# Substitutions in a nanobody designed against 30S ribosomal protein S23

The target is bacterial 30S ribosomal protein S23: MKTYKELDAWQFSMFLAKKIYEITKSFPTYEQYGLSLQMQRAAVSVPSNIAEGSGRNHKKEFVQFLYHSRGSLLELETQVELSKMLDYLDEENYLEVSSLIKRTHRIINGLIFSLKNSPTTNNQQRTTAEE

The starting nanobody, numbered sequentially along its chain: DVQLVESGGGLVQPGGSLRLSCAASGFTDNIHAMGWFRQAPGKEREFIGAIFLSINTIYYADSEQGRFTISRDNSKNTLYLQMNSLRPEDTAVYYCAKSGRDGVYISSEEYYDYWGQGTLVTVSS

Backbone model:
Amino acid sequence: MKTYKELDAWQFSMFLAKKIYEITKSFPTYEQYGLSLQMQRAAVSVPSNIAEGSGRNHKKEFVQFLYHSRGSLLELETQVELSKMLDYLDEENYLEVSSLIKRTHRIINGLIFSLKNSPTTNNQQRTTAEE
Amino acid sequence: DVQLVESGGGLVQPGGSLRLSCAASGFTDNIHAMGWFRQAPGKEREFIGAIFLSINTIYYADSEQGRFTISRDNSKNTLYLQMNSLRPEDTAVYYCAKSGRDGVYISSEEYYDYWGQGTLVTVSS
């Protein structure tokens, strides 16, 4: 039986979360319970939702958790852009993290596509689109 | 032109060690992961582990933890599998593979679009 740790989506999102913790350590201390915390929560939410969705019995449920992961990733992307505007991130860290977010986004979209086009998907494909 | 060539297989006694190599050519900067698999006679192909090149992270299947080590040589574009404490049940054809699509299990053959021809490892007294 395959574990969620064998999903590339989980591996990349875990690495992204680690990077967010690393870069937010250098943010001003008054952000400790502000932007730094918000970014850390969004970053952790991405792999957390992938793992939780993978534990569901239905691919349709898994896809719903992946939508939440993607939402958290976009929230994080917004926070990274804001961090750059506030001069909390140097160019090198900004480009590295932005690239990792973009790659993780593509991987999550690929997983969503794979689940929606699986041979085990039954006649309920319309019900996944209703959300 | 993408090419993967395994080498380093052979006959080894139980308890011995062997280092397999996978030379990759025709790849530039679009490889995201490479994996090692093996297939014992009469068995399905089994995932050993994979390396995610862009994030330099290695994952091992639970069954192979502790005896096998995956590594790479950036200057030679080569992936390695170091196998220690070999047992007769490790006898198999060993394959390396390169990732081809996103959003699947890295333990699934579907994740990989190029495979080497394999190298035979025989563990026998």

All structures and binding outcomes here are computed predictions, not measurements.

Design 1. H32G+I55L comes out behind the starting design in the prediction. Binder His32, in the CDR1 loop, lies against target Arg103 and hydrogen-bonds to it, while glycine hardly reaches that residue. In CDR2, Leu55 keeps the contacts of Ile55 with target Phe12 and Phe15 and adds Gln11. Losing the histidine may be the cost, but contacts also shift in CDR3, so the cause is uncertain.

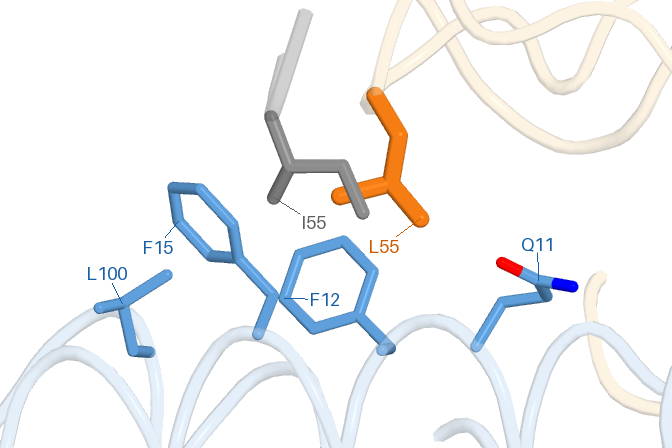
I55L near target Gln11, Phe12 and Phe15, with the old side chain in gray, the new one in orange and target residues in blue. Dashes in these pictures mark polar contacts in a single prediction; the text counts only contacts that most of the models share.

Design 2. H32W+Y59K is also a poorer predicted binder than the start. Trp32 still rests on target Arg103 but lacks the hydrogen bond. In CDR2, Tyr59 lies across target Lys5 and Glu6 and hydrogen-bonds to the latter, whereas Lys59 touches only Lys5. A positive charge beside another lysine is plausibly a poor exchange for an aromatic ring.

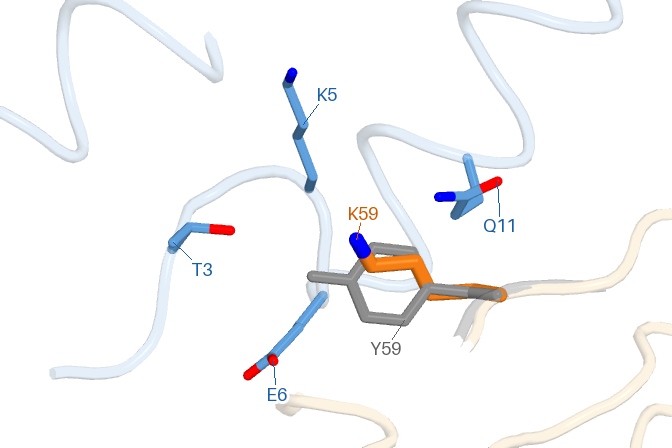
Y59K with target Thr3, Lys5, Glu6 and Gln11.

Design 3. T57Q+Y59R is disfavored by the calculation, and the start remains the best design so far. CDR2 position 57 only grazes the target with either side chain. The clearer change is at 59, where arginine loses the tyrosine's close fit against target Lys5 and Glu6, along with its hydrogen bond. This again suggests that a long, positive side chain cannot stand in for the ring.

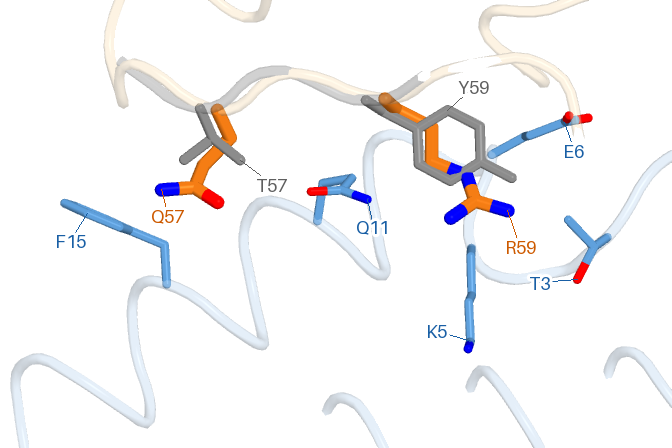
T57Q+Y59R near target Lys5, Glu6, Gln11 and Phe15.

Design 4. For Y105L+I106H, the predicted effect is strongly negative. In the starting CDR3, Tyr105 covers target Lys2, Glu6 and Leu7, while Ile106 contacts Glu6 and Asp8 and forms a backbone-to-backbone hydrogen bond with Glu6. The variant cannot be placed reliably on the target, so its contacts are unknown. This stretch looks important, though either substitution could be responsible.

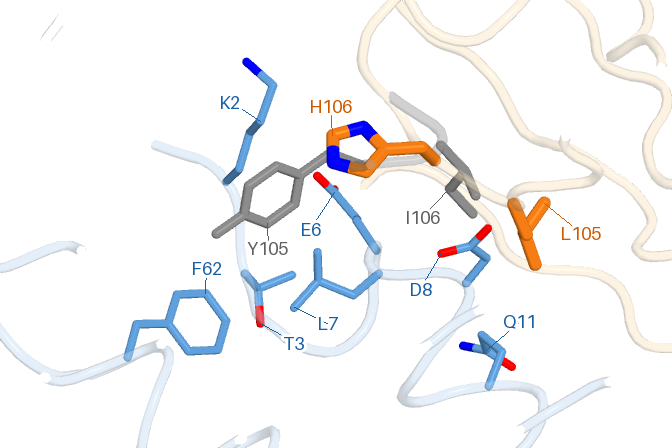
Y105L+I106H laid onto the starting design's pose, near target Lys2, Glu6, Leu7 and Asp8.

Design 5. V104N+I106K falls far behind the start in the prediction. The new CDR3 contacts look attractive: Asn104 meets target Leu111 and hydrogen-bonds to Ser114, where valine made only glancing contact, and Lys106 keeps the backbone bond to Glu6 while forming a salt bridge with Asp8. Binder Arg101 loses its own bond to Ser114, but the contacts do not explain so large a drop. One possibility is that the polar groups give up more by leaving water than they recover at the interface.

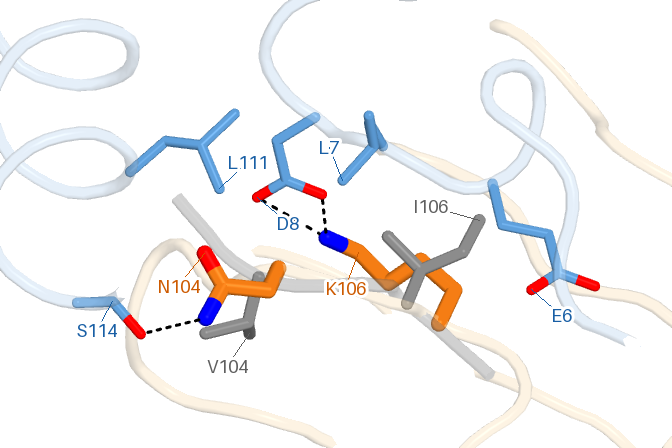
V104N+I106K with target Glu6, Asp8, Leu111 and Ser114.

Design 6. D102S+I106V is favored by the calculation and becomes the best design so far. Asp102 in CDR3 has mixed surroundings, forming a salt bridge with target Arg103 while sitting near the negative Asp8. Serine gives up both the attraction and the repulsion and stays against target Ile107. Val106 preserves the backbone bond to Glu6. Meanwhile, binder His32 gains a hydrogen bond to target Asp8 and contacts with Phe12 and Ile107, although binder Tyr59 and Arg101 lose hydrogen bonds. The gain cannot be assigned to either substitution alone.

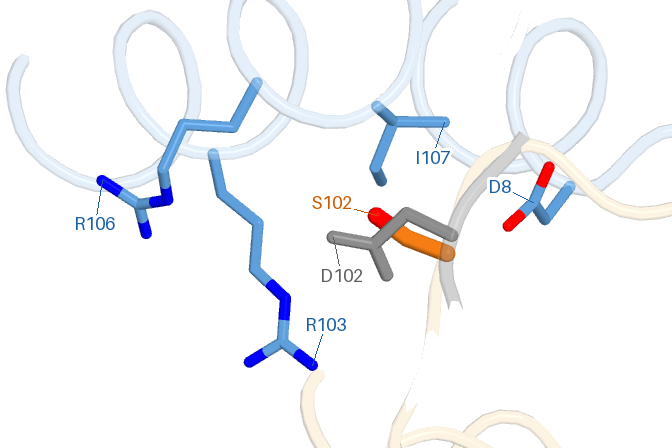
D102S among target Asp8, Arg103, Arg106 and Ile107.

Design 7. F52Y+V106I comes out ahead of design 6 in the prediction and is carried forward. Phe52 in CDR2 sits against target Asp8, Gln11 and Phe12. Tyrosine keeps that fit and adds a hydrogen bond to Asp8, sensible chemistry for a ring that ends beside a carboxylate. Position 106 returns to isoleucine with its Glu6 contacts unchanged. The added hydroxyl is an appealing explanation, although the larger side chain at 106 may also contribute.

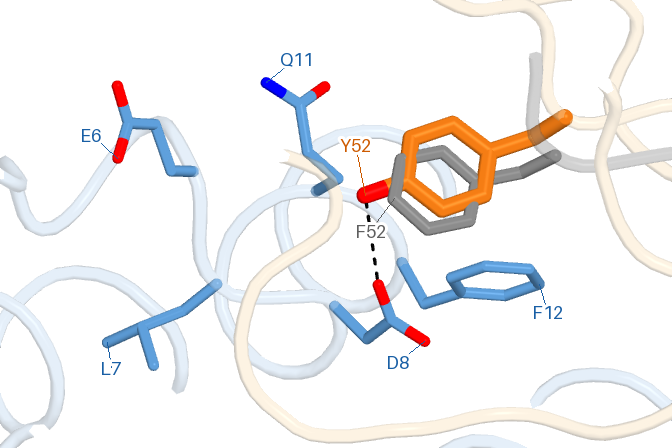
F52Y beside target Asp8, Gln11 and Phe12.

Design 8. H32N+R101G is a much poorer predicted binder than design 7. Asn32 hydrogen-bonds to target Arg103 but abandons the histidine's bond to Asp8 and its contact with Phe12. Binder Ser102 also comes away from target Ile107. Position 101 has no stable target contact before or after, so any cost there is probably indirect, perhaps from glycine making CDR3 more flexible.

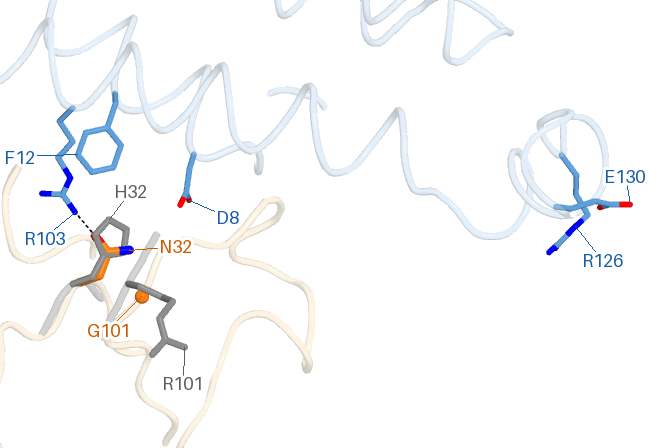
H32N+R101G with target Asp8, Phe12 and Arg103.

Design 9. The predicted effect of I31K+S102D is positive, and this replaces design 7 as the best design so far. In CDR1, Ile31 had no lasting contact, whereas Lys31 hydrogen-bonds through its backbone to target Arg103. The restored Asp102 regains its salt bridge with that arginine, along with its proximity to Asp8, and binder His32 lets go of Asp8 and Phe12. Both removing and restoring Asp102 have now been part of a favored pair, so its value may depend on context, or the partner substitutions may matter more.

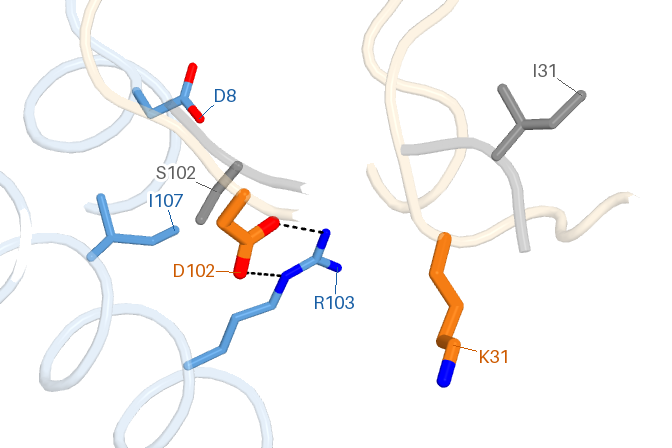
I31K+S102D near target Asp8, Arg103 and Ile107.

Design 10. H32Q+V104R is strongly disfavored by the calculation relative to design 9. Binder position 32 only brushes target Arg103 either way. Val104 by now lies against target Leu111 and pairs its backbone with that of Asp8; arginine retains both interactions and adds a hydrogen bond to Ser114. These contacts do not account for the loss, though a charged group may be ill suited to a site beside leucine.

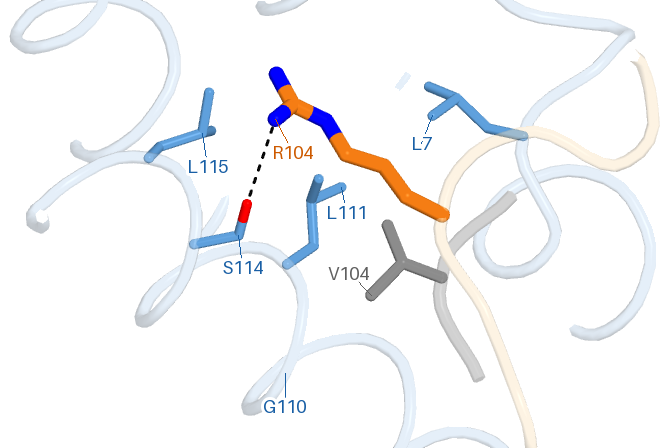
V104R with target Leu7, Leu111 and Ser114.

Design 11. With D102T+V104T, the nanobody comes out far behind in the prediction. Thr102 loses the salt bridge to target Arg103 and most of the contact with Ile107. Thr104 maintains the backbone bond to Asp8 but no longer rests on Leu111. Threonine is close to valine in shape, which hints that hydrophobic character matters at 104, although the losses at 102 could also explain the result.

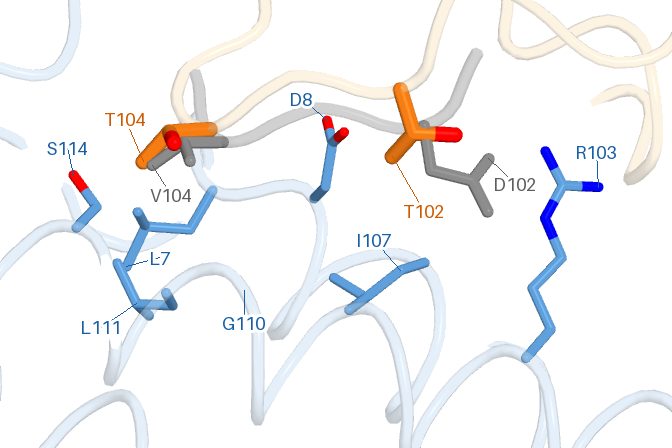
D102T+V104T near target Asp8, Arg103, Ile107 and Leu111.

Design 12. H32Y+Y59D has a large negative predicted effect. Tyr32, like the histidine, only skims target Arg103. Asp59 loses the ring's packing against target Lys5 and Glu6 and brings a negative charge near that glutamate. Elsewhere, binder Tyr111 loses its hold on target Asp8, and binder Lys31 comes close to the similarly charged target Arg106. Since both positive and negative replacements at 59 appear in disfavored designs, the ring itself may be what counts.

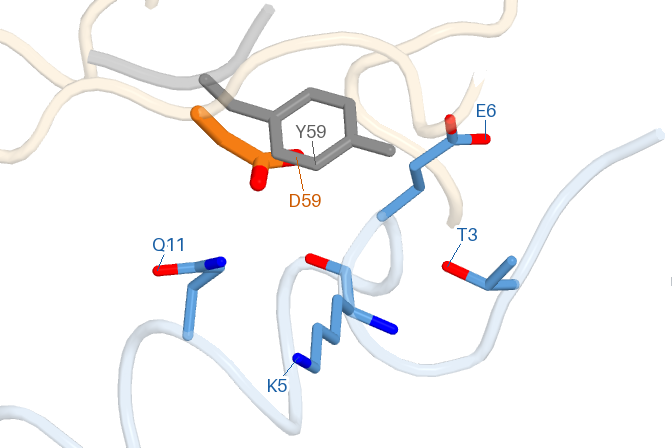
Y59D beside target Thr3, Lys5, Glu6 and Gln11.

Design 13. K31Q+G103R is about level with design 9 in the prediction and is not carried forward. Gln31 keeps the backbone hydrogen bond to target Arg103 and adds another through its side chain. At the binder's own position 103, arginine preserves the glycine's backbone bond to target Asp8. Both positions interact through the main chain, which may be why they accept such different side chains.

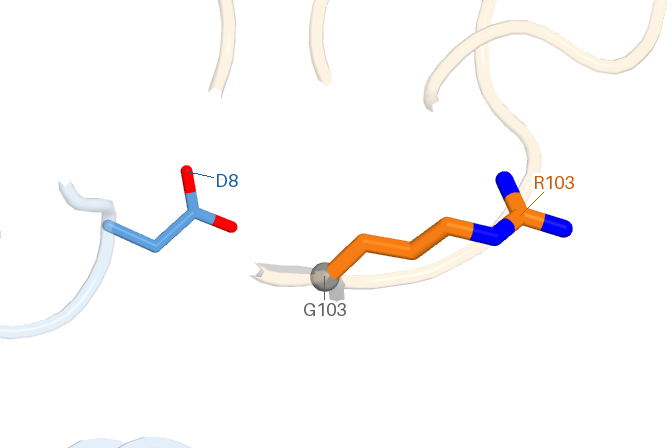
The binder's G103R next to target Asp8.

Design 14. Y52W+D102E leaves predicted binding essentially unchanged, so design 9 stays in place. Trp52 still hydrogen-bonds to target Asp8 and covers Gln11 and Phe12, now reaching Glu6 too. The longer Glu102 forms salt bridges with target Arg103 and Arg106, stays on Ile107 and avoids the close approach to Asp8. Each substitution conserves the chemistry of its position, and the extra contacts bring no evident advantage.

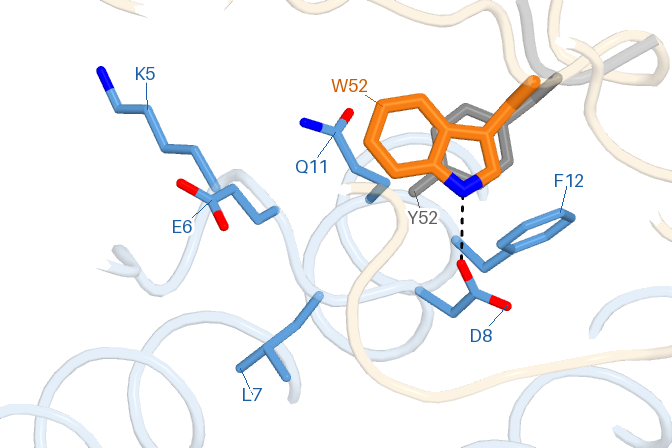
Y52W with target Glu6, Asp8, Gln11 and Phe12.

Design 15. I55V+Y105F makes a much poorer predicted binder. The shorter Val55 still touches target Phe15 but loses Phe12. Phe105 keeps the tyrosine's contacts with target Glu6 and Leu7 and adds Lys2. Reduced coverage of the target's phenylalanines is the visible loss, but a role for the missing hydroxyl at 105 cannot be excluded.

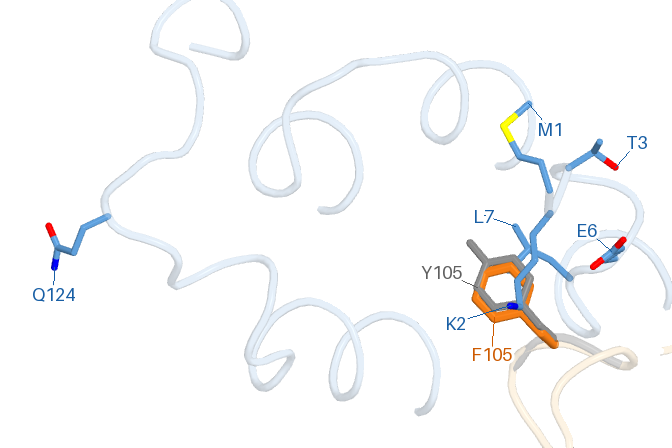
Y105F near target Lys2, Glu6 and Leu7.

Design 16. Y105D+Y111K is heavily disfavored by the calculation. In design 9, Tyr105 lies on target Glu6 and Leu7, while Tyr111, also in CDR3, rests against Asp8 and hydrogen-bonds to it. The variant has no dependable bound arrangement to inspect. Removing both rings, and putting an acid where it would face Glu6, plausibly undermines this part of the interface.

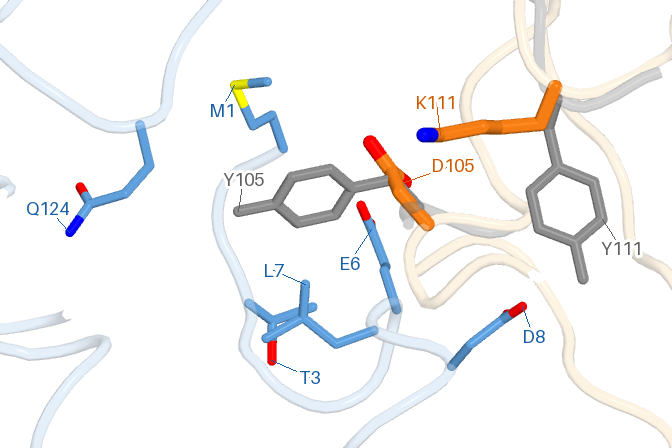
Y105D+Y111K laid onto the pose of design 9, near target Glu6, Leu7 and Asp8.

The best design overall is design 9: DVQLVESGGGLVQPGGSLRLSCAASGFTDNKHAMGWFRQAPGKEREFIGAIYLSINTIYYADSEQGRFTISRDNSKNTLYLQMNSLRPEDTAVYYCAKSGRDGVYISSEEYYDYWGQGTLVTVSS

It is a far better predicted binder than the start, and its interface is modelled with confidence. Because positions 102 and 106 return to their original residues, it differs from the start only by I31K+F52Y.

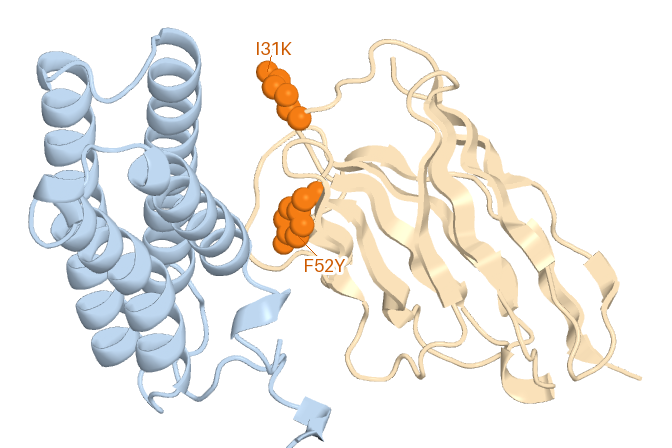
The final complex, with the target in pale blue, the binder in pale orange and the I31K+F52Y side chains as orange spheres.

The predictions favor a binder that engages target Glu6 and Asp8 with backbone groups and neutral hydrogen-bond donors. In CDR3, the main chain of Gly103, Val104 and Ile106 does this, supported by Ser107 and Tyr111. CDR2 does best with an aromatic donor at 52, either tyrosine or tryptophan, with isoleucine at 55 spanning target Phe12 and Phe15, and with tyrosine at 59 across Lys5 and Glu6. On the target helix bearing Arg103, Ile107 and Leu111, the favored arrangement uses the backbone of binder position 31, a hydrogen bond from Ser54, valine at 104 and aspartate or glutamate at 102, though serine is also workable there.

The predictions argue against charged residues at binder position 59, polar or charged ones at 104 and 106, a shorter side chain at 55, and replacing His32, Tyr105 or Tyr111. These preferences are inferred from paired substitutions, so none is established alone. Across the series, an added hydrogen bond or salt bridge is no guarantee of better predicted binding, especially when it comes from making a hydrophobic position polar.